Designing an antibody Fv against a Se/S carrier-like domain from Nitrospinota

The target is a putative Se/S carrier protein-like domain-containing protein from an unclassified member of the Nitrospinota; the sequence here may be one domain of it. The binder is an antibody Fv, a VH paired with a VL. The structures and the outcomes below are all computed predictions, not laboratory measurements.

Target sequence: MIEENIALFISTHETLRAEKILKSENIDFKTVIKPRTITSECGFGLKFNSHYREKILIICKNNNLRLIGIFISIGKDIWKKIELN

Starting design: VH: QVQLVQSGAEVKKPGASVKVSCKASGYTLTGGSISWVRQAPGQGIEWMGWILVRFGNANYAQKVQGRVTMTTDRSTSTAYMDLRSLRSDDTAVYYCAREGNTSPGGKNKEELTAVWGQGTTVTVSS VL: DVVMTQSPLSLPVTLGQPASISCRSSQSLLLSDGSSGLNWFQQRPGQSPRRLIYKASNRDSGVPDRFSGSGSGTDFTLKISRVEAEDVGFYYCMQNVVSPATFGGGTKVEIK

Residues are numbered sequentially along each chain, not by an antibody scheme. In the starting model, VH covers most of the site. W50, L52, F55 and N57 in its CDR-H2 lie against a target helix containing K55, I58, I59 and N62. R54 forms a salt bridge with target E25, and E99 in CDR-H3 forms one with target K55. T102 and S103 reach target D28. VL sits at the edge, where N96 and V97 in CDR-L3 meet target H51 and I2. Each round below makes its replacements together on the running best, so credit or blame usually belongs to the set.

1. What happens when VH G31S in CDR-H1 is combined with VL L29W in CDR-L1? The pair outperforms the start in silico, and both replacements are carried forward. VH G31 only grazes target S24 and E25, whereas S31 hydrogen-bonds to the backbone of S24. VL W29 finds no lasting contact of its own, though neighboring S32 now hydrogen-bonds to target E4 through its backbone. A likely reason is that serine brings a polar group to a spot where glycine has no side chain.

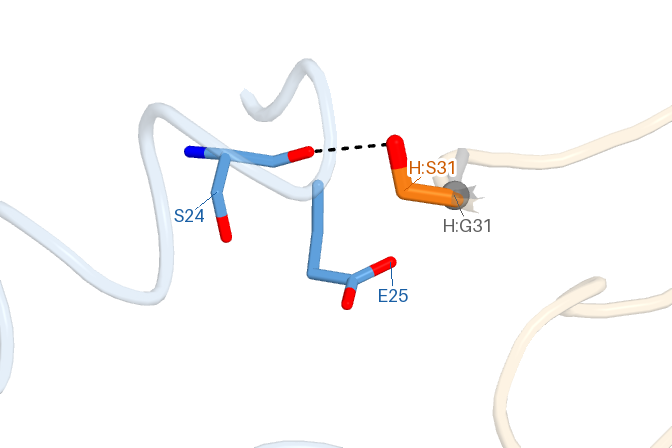
VH G31S beside target S24 and E25, with the old side chain in gray, the new one in orange and the target's residues in blue. Here and below, any dashes link polar atoms that lie close in one sampled model; the text follows the consensus of the predictions, so the two can differ.

2. Can VH S33N, VH T102Y and VL S32T adjust three polar positions at once? Together they are predicted to be strongly deleterious, so the running best is unchanged. VH S33 loses its hydrogen bond to target K55 and N33 merely rests against that residue. VH Y102 gives up the bond T102 made to target D28, and VL T32 keeps contact with target K47 but not the hydrogen bonds to E4 and K47. The lost polar contacts probably matter, but the round cannot say which matters most.

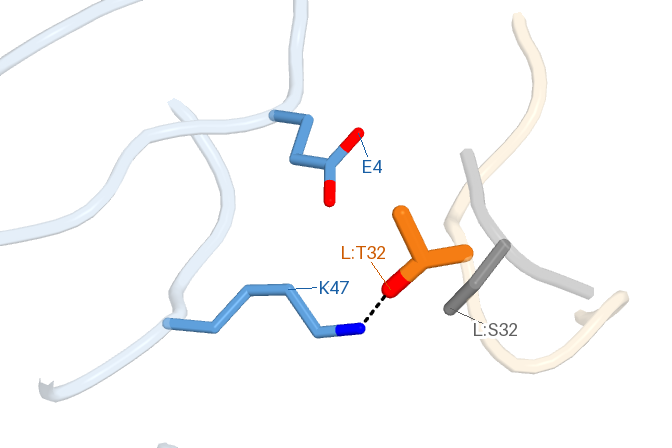
VL S32T beside target E4 and K47.

3. How does the VL edge respond to L30D in CDR-L1 and A101Y in CDR-L3? This pair falls far below the running best in silico and is dropped. VL L30 packs against target M1; D30 only skims target E3. Y101 touches target H51 as lightly as A101 did. A plausible reason is that a charged aspartate suits greasy M1 poorly and sits near an acidic residue. Contacts elsewhere also go, including VH T102's bond to target D28.

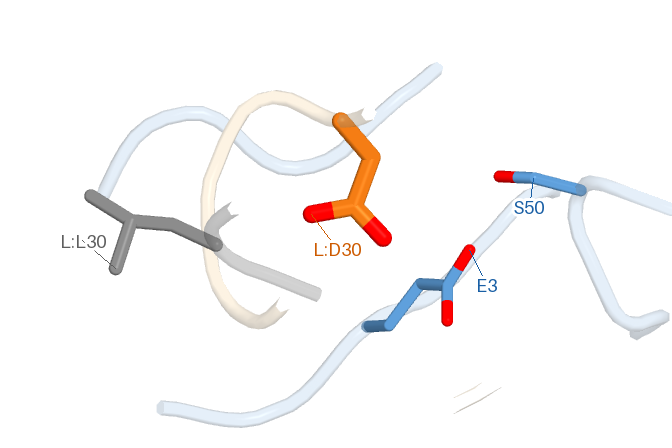
VL L30D near target E3 and S50, with the old binder laid onto the new pose.

4. What do VH R54H in CDR-H2 and two aromatic replacements in CDR-L3, VL V97Y and S99F, do together? They greatly underperform the running best in silico, which stays in place. VH R54 has a salt bridge with target E25, while H54 scarcely meets it. VL Y97 keeps its backbone hydrogen bonds to target S50 and H51 but no longer packs on N49, and F99 adds little. The whole pose shifts as well. Weaker charge pairing at E25 may contribute, though the shift blurs the cause.

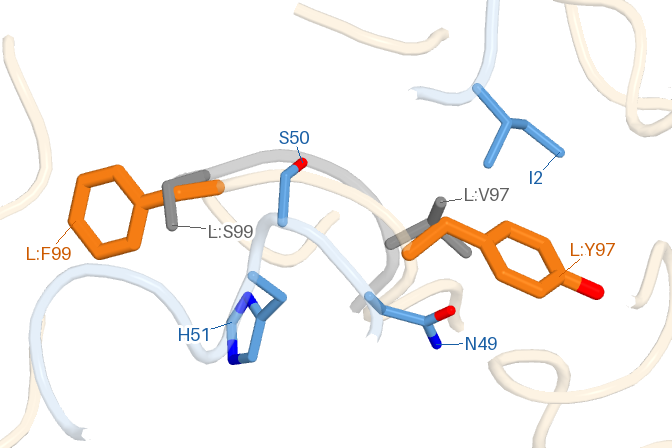
VL V97Y and S99F near target I2, N49, S50 and H51.

5. Would greasier side chains help at VH N57V in CDR-H2, VH G100L in CDR-H3 and VL N96F in CDR-L3? The prediction is strongly deleterious, and none is kept. In the running best, VH N57 lies on target I58, VL N96 rests on target H51, and VH G100 just brushes N26. With all three replaced, the model cannot place the binder reliably, so the new contacts cannot be read and the cause stays open.

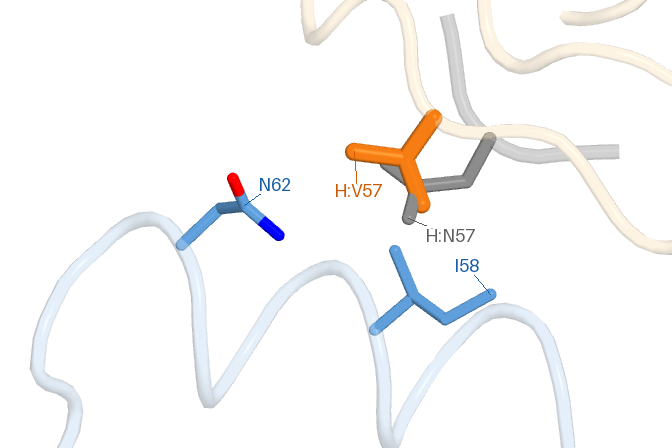
VH N57V near target I58 and N62.

6. Does VH G32R in CDR-H1 work alongside VL L30E and S32Y in CDR-L1? The trio is far worse than the running best by prediction, and is set aside. It replaces a glycine whose backbone hydrogen-bonds to target E25, a leucine packed on M1, and a serine bonded to E4 and K47. No trustworthy pose emerges. Bulk where there was little, and charge where there was grease, are possible reasons.

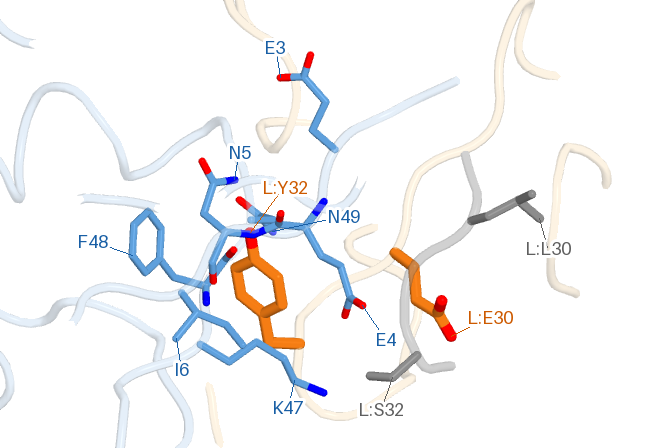
VL S32Y and L30E near target E3, E4, N5, I6, K47, F48 and N49, with the variant laid onto the earlier design's pose.

7. Can CDR-H3 manage with smaller side chains, VH E99T and T102S? In silico the pair underperforms by a wide margin, leaving the running best as it was. VH E99 holds target K55 through a salt bridge and N26 through a backbone hydrogen bond; T99 holds neither. S102 likewise loses the bond to target D28. The most direct inference is that uncharged threonine cannot replace glutamate's attraction to a lysine, although the T102S loss may add to the damage.

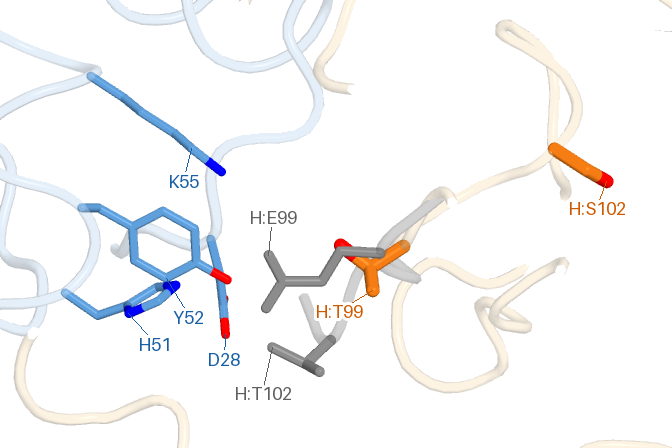
VH E99T and T102S near target D28, H51, Y52 and K55.

8. Is a larger aromatic better at VH F55W in CDR-H2, paired with VH G100K in CDR-H3? The two are predicted to be deleterious, by a plain rather than a large margin, and are not adopted. W55 packs on the same target residues as F55: E25, I59 and N62. K100 settles on nothing, and VH R54 and L112 lose packing on target E25 and N26. The contacts at position 55 itself do not explain the decline.

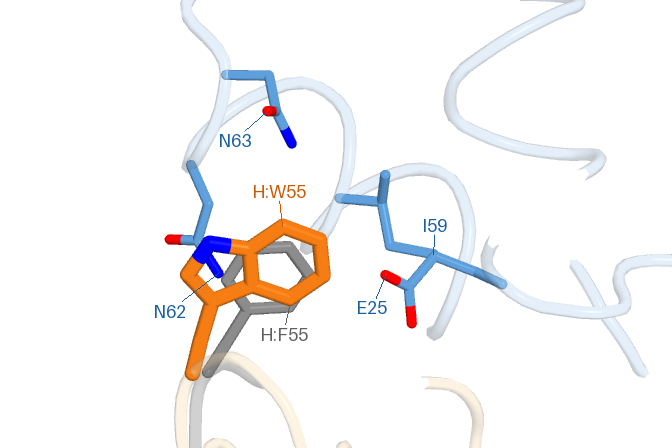
VH F55W beside target E25, I59, N62 and N63.

9. What if charge is added at VH G32D in CDR-H1, VL S32R in CDR-L1 and VL N96D in CDR-L3? The set is far inferior to the running best in silico and goes no further. VH D32 actually gains contacts, bonding to and packing on target N26 while keeping its backbone bond to E25. VL R32, however, loses the serine's bonds to target E4 and K47, and VH T102 lets go of D28. An acidic side chain close to acidic E25 may also be unfavorable.

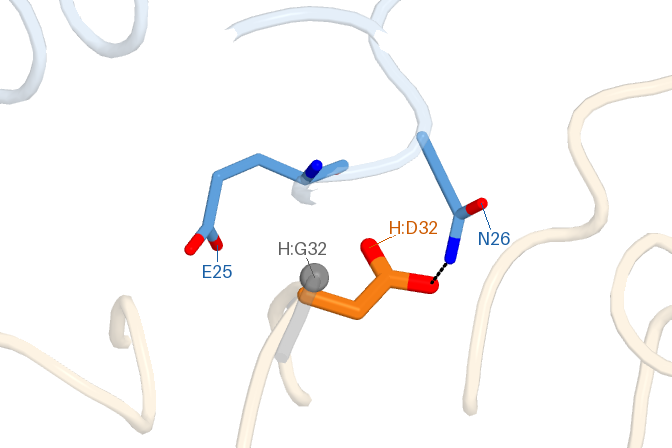
VH G32D beside target E25 and N26.

10. How much can CDR-H2 change through VH W50E and R54Y? Too much is lost here, according to the prediction: the pair is strongly deleterious and the running best remains. W50 spreads over target E54, K55 and I58, and R54 pairs with E25. The variant yields no dependable pose. Swapping a broad aromatic for an acid near E54, and a positive charge for a neutral ring near E25, offers a reasonable explanation, without separating the two.

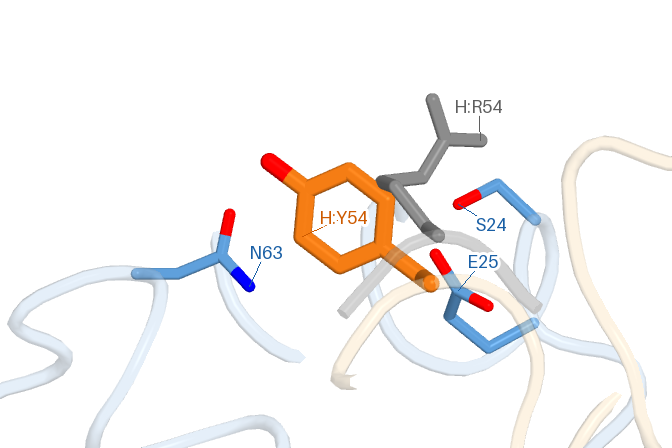
VH R54Y near target S24, E25 and N63, with the variant laid onto the earlier design's pose.

11. Do VH W50D and F55K in CDR-H2 combine well with VL S32K in CDR-L1? They are predicted to be far worse than the running best, and all three are discarded. Two aromatic residues that pack on the target helix become charged, and the VL serine bonded to target E4 and K47 becomes a lysine. The resulting pose is too uncertain to interpret. Losing aromatic surface over I58 and I59 is a likely part of the problem.

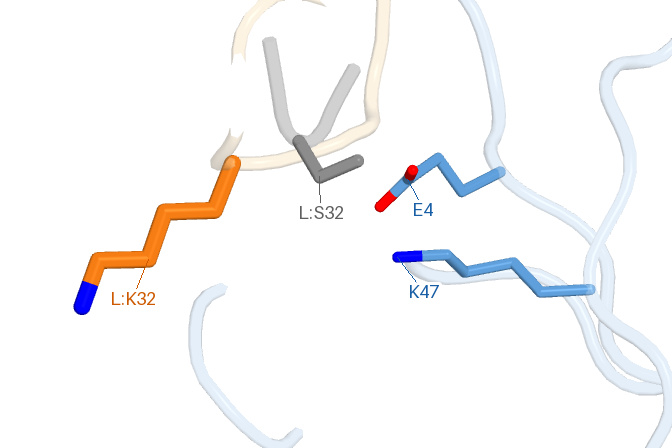
VL S32K near target E4 and K47, with the variant laid onto the earlier design's pose.

12. What becomes of the two charged VH positions under R54Y in CDR-H2 and E99W in CDR-H3? The result is a large predicted loss, and neither replacement is retained. R54 pairs with target E25 and E99 with target K55, so the double change removes both salt bridges. Again the model reaches no convincing pose. Loss of charge pairing is the simplest inference, and R54Y has now failed with two different partners.

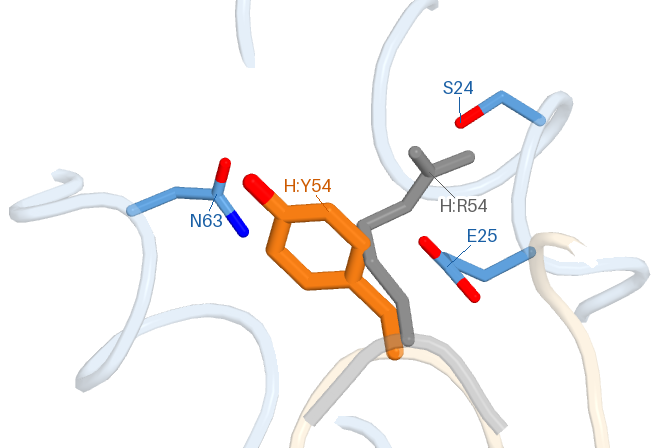
VH R54Y near target S24, E25 and N63, with the variant laid onto the earlier design's pose.

13. What follows from returning VH S31 to glycine (S31G) while placing a proline at VH R54P? The combination is strongly deleterious by prediction, so S31 and R54 both stay. G31 loses the hydrogen bond to the backbone of target S24. P54 still packs on E25 but cannot form the salt bridge, and nearby L52 and F55 lose some packing. The missing positive charge probably weighs on the result, with S31G as a possible contributor.

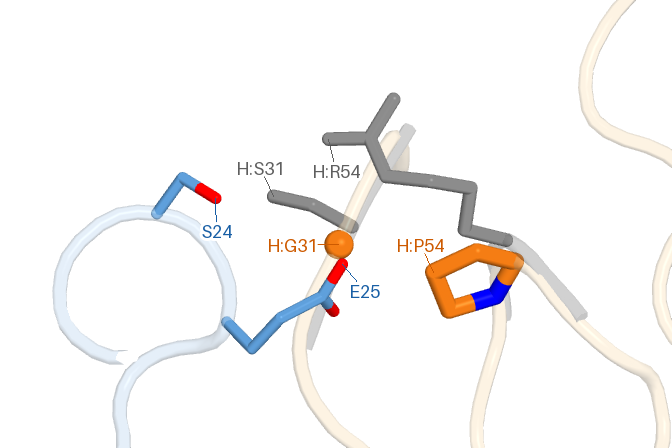
VH R54P and S31G beside target S24 and E25.

14. Can VH L52F in CDR-H2, VH S103N in CDR-H3 and VL S32Q in CDR-L1 be accommodated together? In silico the trio trails the running best badly and is rejected. F52 packs on the same target residues as L52: K55, I58 and I59. The losses lie elsewhere, since N103 drops the hydrogen bond to target D28 and Q32 packs on E4 without bonding to it. Fewer polar contacts may therefore be the reason.

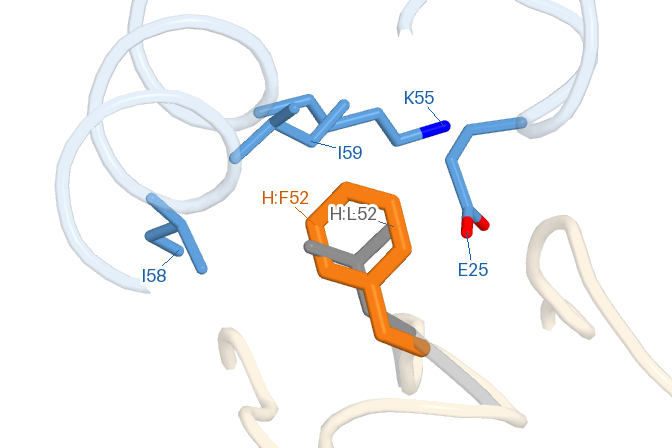
VH L52F beside target E25, K55, I58 and I59.

15. What does a large aromatic do at VH S33W in CDR-H1, alongside VH T113K in CDR-H3 and VL L31N in CDR-L1? The set outperforms the running best in silico and becomes the new one. S33 makes a single hydrogen bond to target K55; W33 packs across N26, I27, Y52 and K55. VH position 113 touches nothing before or after, and VL N31 gives up packing on target E4. The broad surface of tryptophan is the likeliest source of the gain, though it was not tested alone.

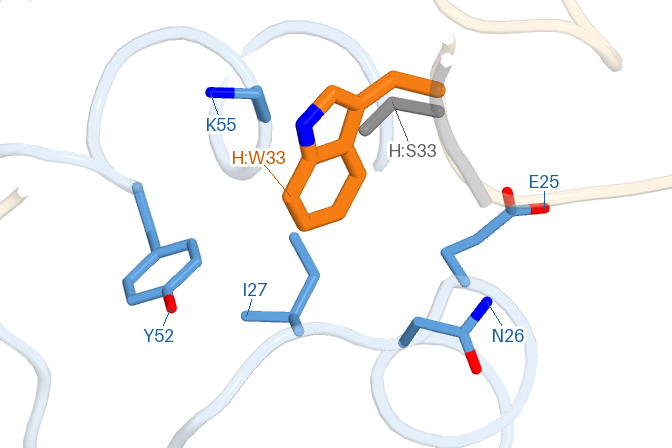
VH S33W beside target E25, N26, I27, Y52 and K55.

16. What if VH W33S restores the serine, while VL W29S and L30P alter CDR-L1? The prediction is deleterious, to a plain degree, and W33 stays. S33 recovers its hydrogen bond to target K55 but sheds the packing on N26, I27 and Y52. VL S29 moves from target E3 to I2, and P30 loses L30's light touch on the N-terminus. Less buried surface is a fair inference, shared among the three changes.

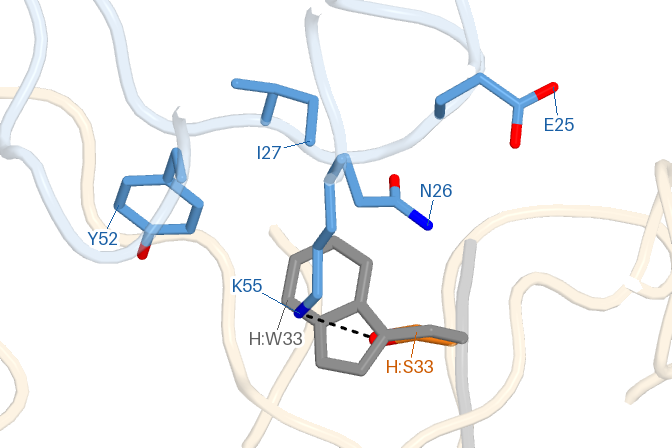
VH W33S beside target E25, N26, I27, Y52 and K55.

17. Can a hydroxyl help at VH F55Y in CDR-H2, with VL V98G and S99E reshaping CDR-L3? The three are predicted to be beneficial together, and all are carried forward. Y55 keeps F55's packing on target E25, I59 and N62 and adds hydrogen bonds to E25 and N63. VL G98 trades packing on M1 for a backbone hydrogen bond to H51, and E99 also bonds to H51. Added polar contacts around an intact greasy core plausibly explain the gain.

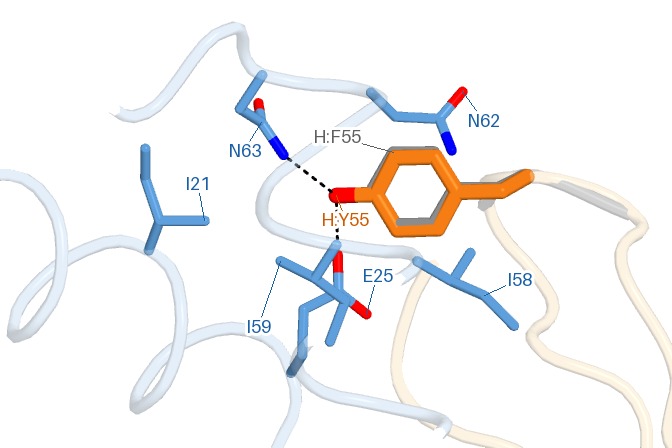
VH F55Y beside target I21, E25, I58, I59, N62 and N63.

18. Is there room for VH L52W in CDR-H2 with VL L30K in CDR-L1? The pair is far worse than the running best in silico, and neither enters the design. W52 packs on target E25, I27, K55 and I59, giving up I58 but touching more residues than L52. VL K30 stays on E4 but leaves M1. The contacts do not account for so large a drop.

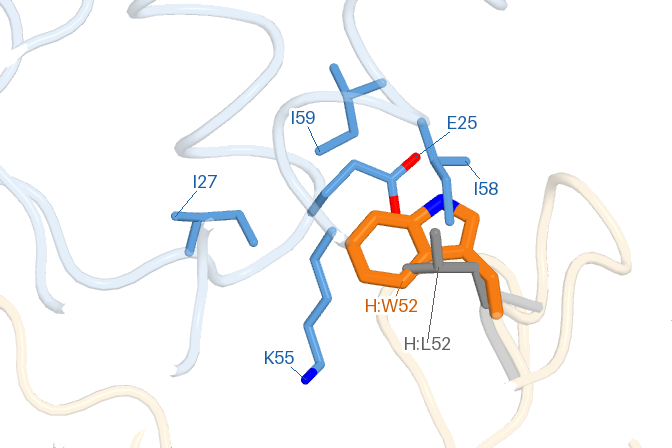
VH L52W beside target E25, I27, K55, I58 and I59.

The overall best is the design from round 17. It far outperforms the start in silico, and its predicted interface is confident.

Final design: VH: QVQLVQSGAEVKKPGASVKVSCKASGYTLTSGWISWVRQAPGQGIEWMGWILVRYGNANYAQKVQGRVTMTTDRSTSTAYMDLRSLRSDDTAVYYCAREGNTSPGGKNKEELKAVWGQGTTVTVSS VL: DVVMTQSPLSLPVTLGQPASISCRSSQSWLNSDGSSGLNWFQQRPGQSPRRLIYKASNRDSGVPDRFSGSGSGTDFTLKISRVEAEDVGFYYCMQNVGEPATFGGGTKVEIK

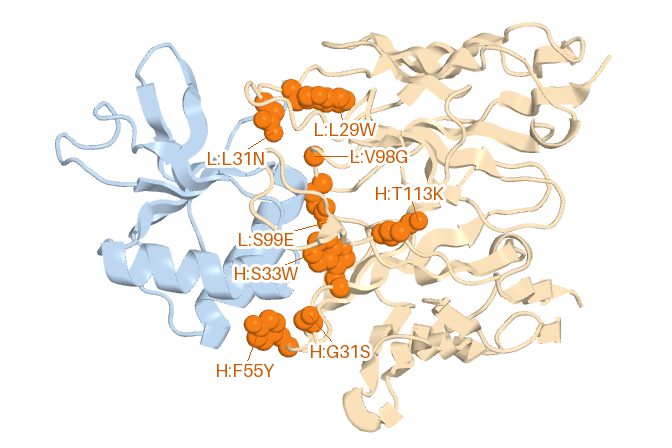
The whole final complex, with the target in pale blue, the binder in pale orange and the side chains that differ from the start as orange spheres.

What does this target want from a binder? The predictions favor a greasy, aromatic VH surface against the helix bearing K55, I58, I59 and N62, framed by well-placed polar contacts. W50 and L52 are best left alone: acids at 50 and larger aromatics at 52 all appear in failed sets. Position 33 favors tryptophan over serine or asparagine. Position 55 favors an aromatic ring, and tyrosine, which can also hydrogen-bond, looks better than phenylalanine, tryptophan or lysine.

Charge matters beside this core. VH position 54 favors arginine facing target E25; histidine, tyrosine and proline all accompany large losses. E99 is worth keeping too, since threonine and tryptophan fail there, although in the final model it contacts target H51 rather than K55. At position 31, serine is favored over glycine. At 32, glycine looks safer than arginine or aspartate.

On VL, position 30 favors leucine near the target's N-terminus, and charged residues or proline there are best avoided. Serine at 32 outlasts threonine, tyrosine, arginine, lysine and glutamine, though the final model shows no contact for it, so its role is unclear. Near target H51, glutamate at 99 looks promising, whereas phenylalanine does not. Every round changed at least two residues, so these are leanings rather than isolated effects, and testing the replacements singly would sharpen them.